Q: The target is a tetratricopeptide repeat protein from Planctomycetota: MSEQTPGKLYDAAMKLKAEGNLEGCVDALKNILTIDPNHVQTHMALGVHQQKLGRFEEAIFHAKKVSELEPTDAFSFTQLSVIYQRCGKIFEAEEAMARAREIQGTPQRH

The starting antibody Fv, numbered sequentially along each chain, is: VH: QVQLQESGPGLVKPSQTLSLTCSFSGFSLSTPGDIVGWIRQPSGKGLEWLAHISGSGYTAYNPSLKSRLTISKDTSKNQVSLKITSVTAADTAVYFCARMDLIDKYFDSWGQGTLVTVSS VL: DIQMTQSTSSLSASVGDRVTITCRASQSISDELNWYQQKPGKAVKLLIYWASNLASGVPSRFSGSGSGTDYTLTISSLQQEDFATYFCQQDWSQLFTFGQGTKLEIK

This is the structural model for those sequences.
Amino acid sequence: MSEQTPGKLYDAAMKLKAEGNLEGCVDALKNILTIDPNHVQTHMALGVHQQKLGRFEEAIFHAKKVSELEPTDAFSFTQLSVIYQRCGKIFEAEEAMARAREIQGTPQRH
Amino acid sequence: QVQLQESGPGLVKPSQTLSLTCSFSGFSLSTPGDIVGWIRQPSGKGLEWLAHISGSGYTAYNPSLKSRLTISKDTSKNQVSLKITSVTAADTAVYFCARMDLIDKYFDSWGQGTLVTVSS
Amino acid sequence: DIQMTQSTSSLSASVGDRVTITCRASQSISDELNWYQQKPGKAVKLLIYWASNLASGVPSRFSGSGSGTDYTLTISSLQQEDFATYFCQQDWSQLFTFGQGTKLEIK
């Protein structure tokens, strides 16, 4: 209990999700942030699961945090764009998509 | 009802470029969360993820193969293509395309696969 | 790279048997583990996503469990149509990797 790392706590939170307890999973993920406020995996998971729960402002907050913590990772902006779009923020989704493409260079086309 | 179908040349000579096409129906590759990817399986072996592309044009490649792979899409035709350059016998496999959600990251619909043999 | 190991490559069983298939990850993947069924000449079929969630249209005799590095797929009462090859896949990292497969054969 006293030696649990953010990684082990994350495993326990995902177990709650796997058991169908999405609310319990979200609460456990928030607990990780009291120990490590910049735990990227936790912010990623909160973005996804808060969006699935319809908590759009919270979902966007966490997805944005991922892109702030990993600003050169095209995936962080691609995920942010999906979260924005599913939350009805179409302009912001287009901006995140553009940022992801900028990081990757030109899109692949034939 | 989501469907995907692979097409390819069947036989390719070493050092040439292998070109594959995935044609799909029942969804459009039009949103940033929709993904089509390519997975291959050499005979008697496991599955190897190769690359994927989203409706927004985001791409990801298996790093061990990235220098030889190009994935592209033609949204108007509901098609995704994969090119593999400089093929060798190690590229002989059944090639599958599959659909994935960017966030969920599991492949929820697959094609039946197409065999490609690299041989002189 | 996260290596996925299915220690049993082939398994023989009879209709009606309870069957378990195991998958081990080289590091914790936090239930980001999916199971697939493959039959020759057919499209691969998703069975289980995120360790224990049954995919749409999959019979309830299939279940998944596990956590951390160790995961199992269970078929509670084997049917004729369940003879196939089963793969696990991790989606924890963006470099998706699959187990080598476990072929389930009729005894």

A: Every structure here, and every gain, loss or tie in binding, is a computational estimate rather than a measurement.

Q: The first round is L to F at heavy-chain position 102, in CDR-H3, where leucine rests against target F75, T78 and V82. Would the antibody hold on more firmly?

A: No, less firmly, by prediction. No reliable complex emerges, so the new contacts are unknown, but the rigid ring may be too bulky here. The starting design remains the current lead.

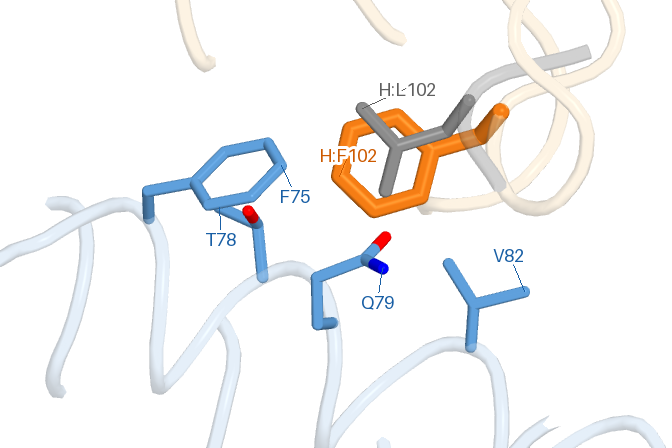
L to F at heavy-chain position 102, with the old side chain gray, the new one orange, and target F75, T78, Q79 and V82 blue. Throughout, dashed lines are the polar contacts of just the one model drawn; only those that persist from model to model count as bonds in the text.

Q: Light-chain N53, in CDR-L2, grazes target A18. In the model, does N to R at position 53 tighten or loosen the complex?

A: Neither, and it is not kept. Arginine packs against target A18, and light-chain D31 gains a salt bridge to target K15. Heavy-chain K73 no longer sits near the like-charged target R109, but light-chain S28 loses its hydrogen bond to target D11. These changes may cancel out.

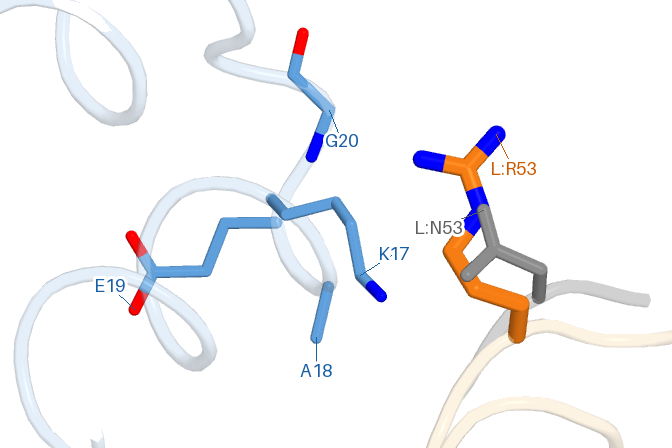
N to R at light-chain position 53, with target K17, A18, E19 and G20.

Q: Light-chain W50, in CDR-L2, lies against target K17. Does W to M at position 50 weaken predicted binding?

A: Yes, it does, and the variant cannot be placed with confidence. Methionine probably cannot replace the broad aromatic face that tryptophan offers the lysine.

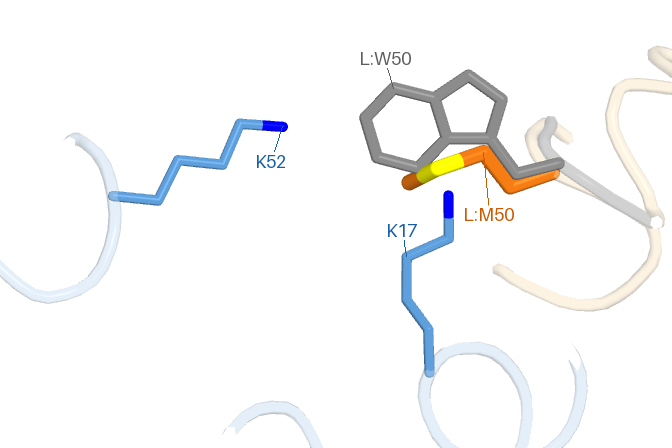
W to M at light-chain position 50, with target K17 and K52.

Q: Light-chain Q94, in CDR-L3, contacts target F75. Would I regret ordering Q to R at position 94?

A: No, predicted binding improves, and this becomes the current lead. Arginine keeps that contact and adds a salt bridge to target D73. The charge pairing likely outweighs the packing lost between heavy-chain L102 and target V82.

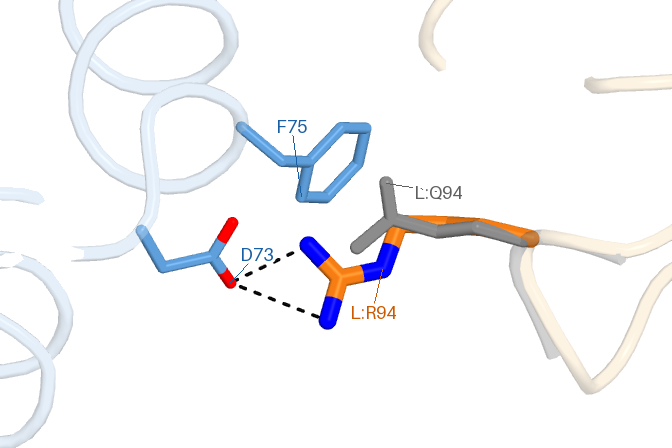
Q to R at light-chain position 94, with target D73 and F75.

Q: Light-chain N53 still only brushes target A18. On this background, is N to R at position 53 likely to strengthen binding?

A: Yes, by a large predicted margin, so it joins light-chain R94 in the current lead. Arginine again packs against target A18, which does not explain why it helps only now. Its value apparently depends on the rest of the design.

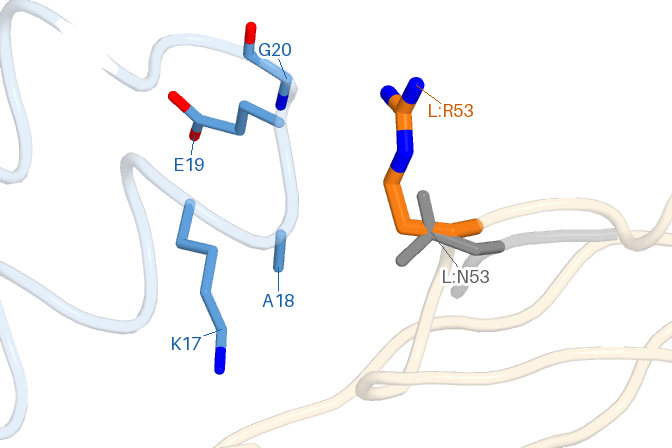
N to R at light-chain position 53, with target K17, A18, E19 and G20.

Q: Light-chain W92, in CDR-L3, leans on target Q41. Does W to N at position 92 retain, exceed or fall short of the current lead's binding?

A: It falls short in the model. The smaller asparagine hardly reaches target Q41. Light-chain S28 and S30 gain contacts with target D11, but heavy-chain I103 loses target Q79, and light-chain D31 loses its salt bridge to target K15. The cost may be partly indirect.

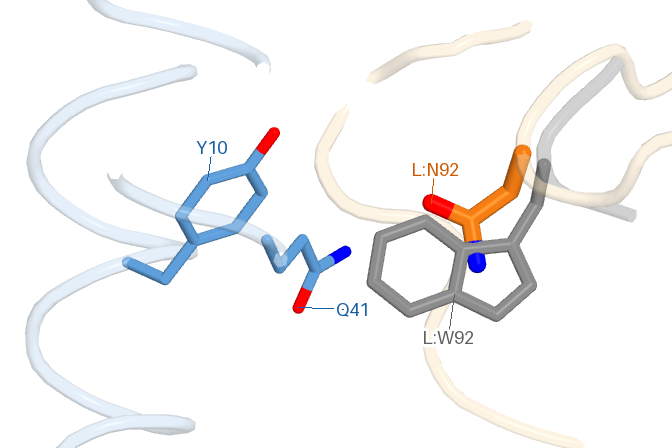
W to N at light-chain position 92, with target Y10 and Q41.

Q: Heavy-chain G33, in CDR-H1, skims target V82 and R86. Would G to F at position 33 give a firmer hold?

A: No, the predicted hold is far weaker. Phenylalanine meets target Q85, A93, E94 and M97, but the antibody sits differently. The original arrangement probably has no room for the ring.

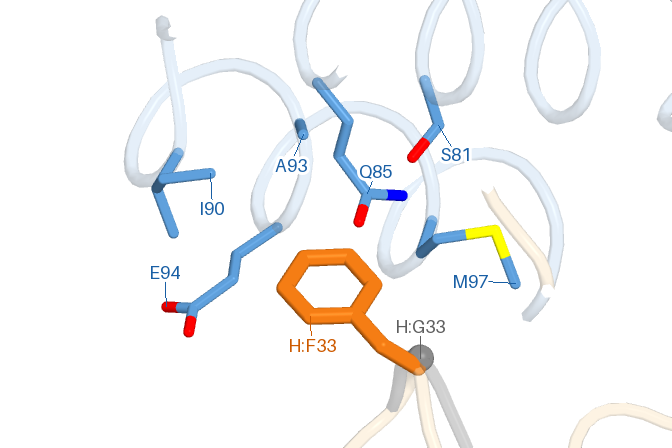
G to F at heavy-chain position 33, the old binder laid onto the new pose, with target Q85, A93, E94 and M97.

Q: Light-chain S30, in CDR-L1, nestles against target Y10 and M14 and hydrogen-bonds to D11. Does S to V at position 30 tighten or loosen the modelled complex?

A: It loosens it greatly, leaving no dependable structure. Valine lacks the hydroxyl for that bond, and its branched shape may crowd the site.

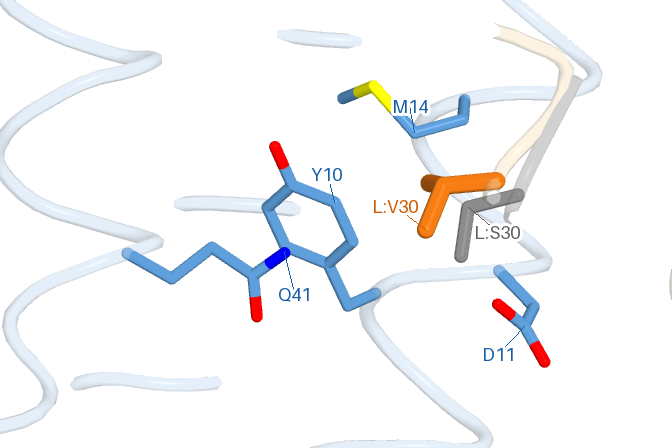
S to V at light-chain position 30, laid onto the earlier pose, with target Y10, D11 and M14.

Q: Heavy-chain P32, in CDR-H1, sits against target S81, V82 and M97. Does P to N at position 32 weaken binding?

A: Yes, the predicted loss is large. Asparagine only grazes target V82 and Q85, and heavy-chain T31 loses its packing against Q85. Proline likely supplies both a nonpolar surface and a constrained loop shape.

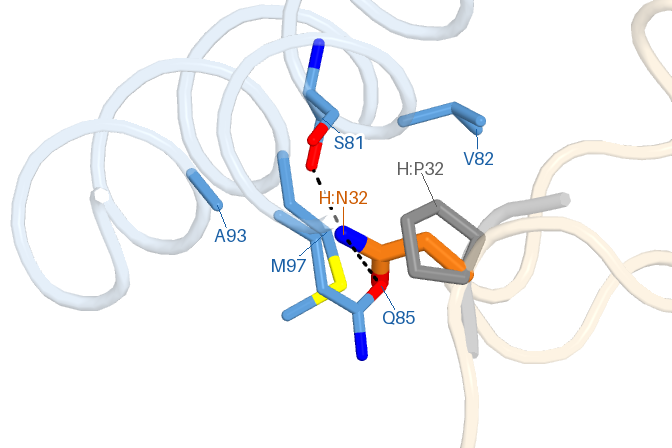
P to N at heavy-chain position 32, with target S81, V82, Q85 and M97.

Q: Light-chain R53 rests on target A18. Is R to Q at position 53 a substitution I'd regret?

A: Probably, as computed binding gets worse. Glutamine hydrogen-bonds to the backbone of target A18, but target K15 loses its salt bridge with light-chain D31 and its hydrogen bond with the light-chain G66 backbone. The new bond apparently does not compensate.

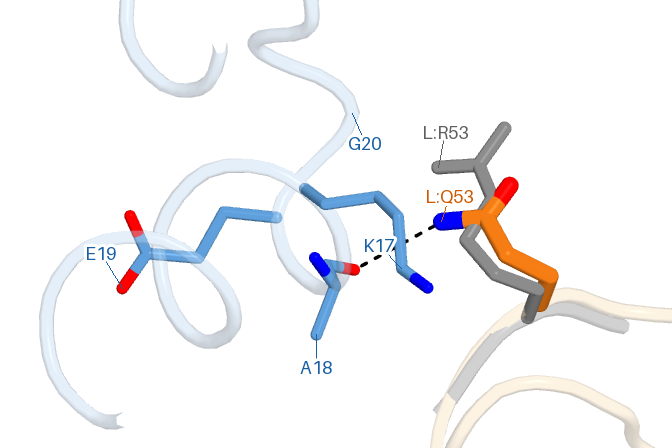
R to Q at light-chain position 53, with target K17, A18, E19 and G20.

Q: Light-chain S28, in CDR-L1, now makes only faint contact with target D11. Is S to Q at position 28 likely to strengthen binding?

A: No, it is predicted to weaken it sharply. Glutamine packs against and hydrogen-bonds to target D11, while light-chain D31 loses its salt bridge to target K15. These contacts do not account for so large a drop.

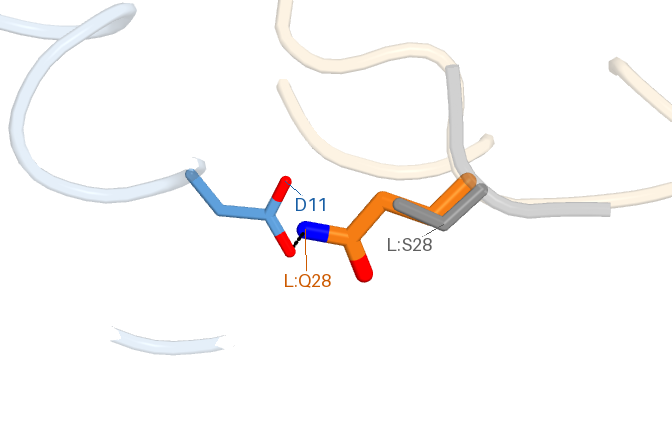
S to Q at light-chain position 28, with target D11.

Q: Heavy-chain G57, in CDR-H2, just reaches target Q104. Does G to I at position 57 match, beat or trail the current lead?

A: It trails in predicted binding. Isoleucine contacts target M97 and R101, and light-chain S28 regains its bond to target D11. However, heavy-chain P32 loses target S81 and V82, and the heavy-chain S56 backbone loses its bond to target R101. The added bulk may displace its neighbours.

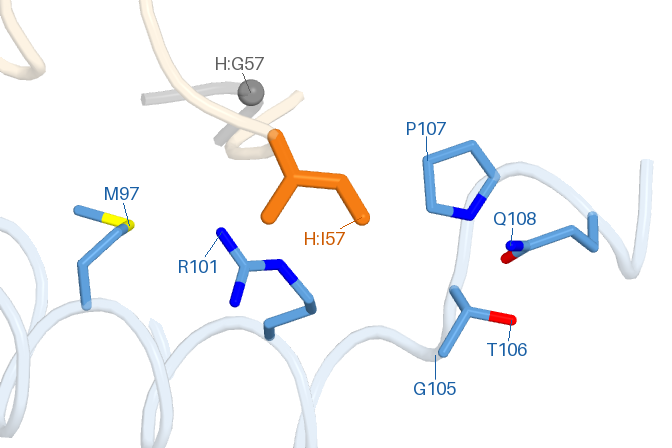
G to I at heavy-chain position 57, with target M97, R101 and G105 to Q108.

Q: Heavy-chain Y58, in CDR-H2, spans target A74, F75, T78 and Q104. With Y to N at position 58, would the antibody grip more firmly?

A: No, far less firmly in the prediction, and its placement becomes uncertain. A short polar side chain probably cannot cover the patch that the ring does.

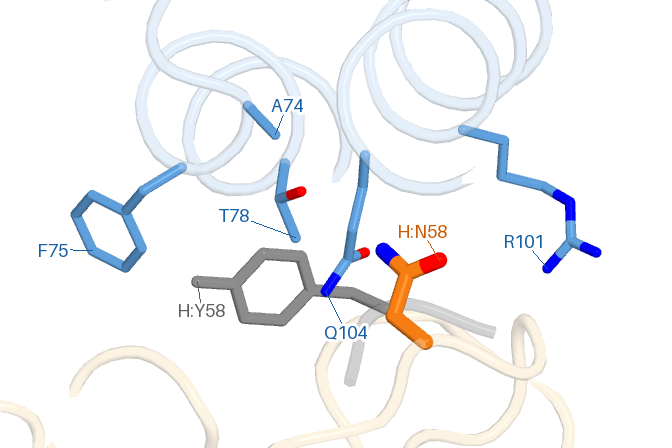
Y to N at heavy-chain position 58, with target A74, F75, T78 and Q104.

Q: Heavy-chain I103, in CDR-H3, fits against target V48, Q79 and V82. Does I to L at position 103 tighten or loosen the modelled complex?

A: It tightens it, making this the current lead. Leucine touches the same residues. Light-chain W50 gains packing against target K52, light-chain D31 trades its salt bridge with target K15 for packing, and heavy-chain S56 loses its backbone bond to target R101. Branching farther from the backbone may simply fit better.

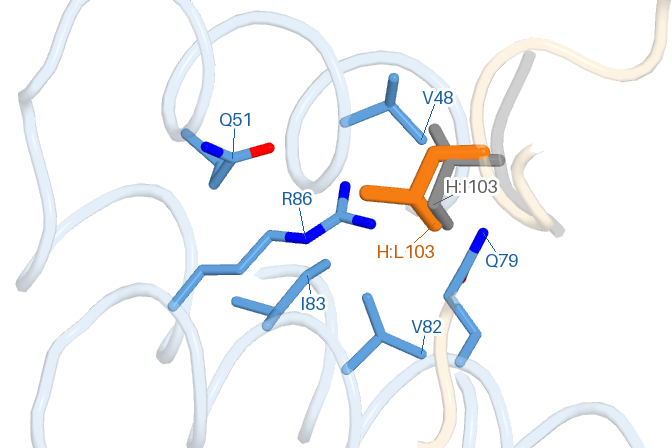
I to L at heavy-chain position 103, with target V48, Q79 and V82.

Q: Heavy-chain D104, in CDR-H3, forms a salt bridge with target K52. Does D to K at position 104 weaken predicted binding?

A: Yes, severely, and no trustworthy complex results. Reversing the charge likely turns attraction into repulsion.

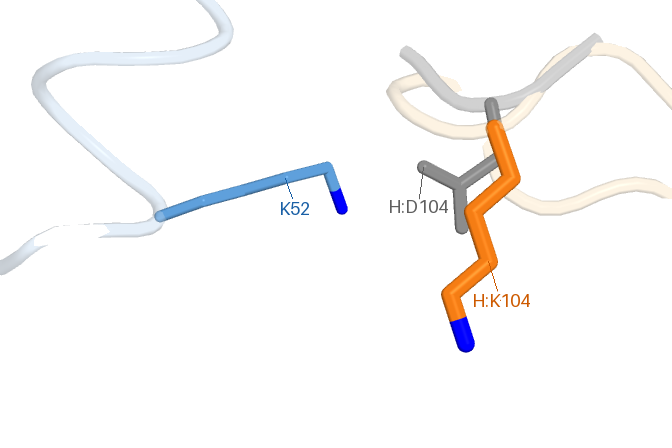
D to K at heavy-chain position 104, laid onto the earlier pose, with target K52.

Q: Light-chain W92 now contacts target Y10 and Q41. Would I regret ordering W to N at position 92 on this background?

A: Not really, since predicted binding is about unchanged, though the current lead keeps tryptophan. Asparagine again scarcely meets target Q41, but nothing is lost elsewhere, which suggests that its earlier cost is indirect.

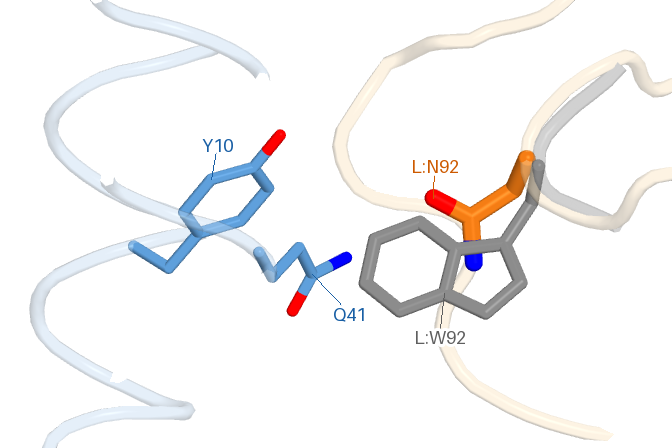
W to N at light-chain position 92, with target Y10 and Q41.

Q: Which design ranks highest overall?

A: The one with light-chain R53 and R94 and heavy-chain L103, which has a confidently modelled interface and is predicted to bind far better than the start: VH: QVQLQESGPGLVKPSQTLSLTCSFSGFSLSTPGDIVGWIRQPSGKGLEWLAHISGSGYTAYNPSLKSRLTISKDTSKNQVSLKITSVTAADTAVYFCARMDLLDKYFDSWGQGTLVTVSS VL: DIQMTQSTSSLSASVGDRVTITCRASQSISDELNWYQQKPGKAVKLLIYWASRLASGVPSRFSGSGSGTDYTLTISSLQQEDFATYFCQQDWSRLFTFGQGTKLEIK

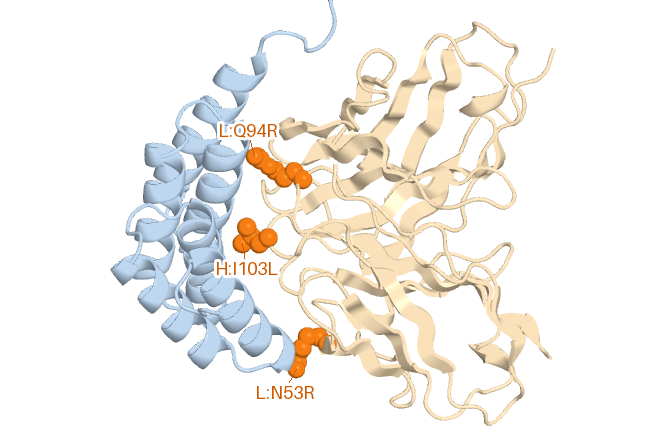
The whole final complex, with the target pale blue, the binder pale orange and the side chains that differ from the start as orange spheres.

Q: What does this target want from a binder?

A: The predictions favor closely fitted packing on its helices: heavy-chain leucines at 102 and 103 around target V82, aromatic heavy-chain Y58 by target F75, and heavy-chain P32 by target M97. They also favor light-chain W50 against target K17 and K52, and the small, hydrogen-bonding light-chain S30 at target D11.

Around that packing, they favor complementary charges. Heavy-chain D104 pairs with target K52, and light-chain R94 with target D73. Heavy-chain D101 and light-chain E32 pair with target R86 and K17 respectively, though no round tests them. Light-chain R53 helps once R94 is present, while light-chain W92 seems replaceable once heavy-chain L103 is.

They disfavor bulk at heavy-chain 33, 57 and 102 or light-chain 28 and 30, a positive charge at heavy-chain 104, and removal of the rings at heavy-chain 32 and 58 or light-chain 50. A new local contact is often a poor trade when it unsettles the surrounding interface.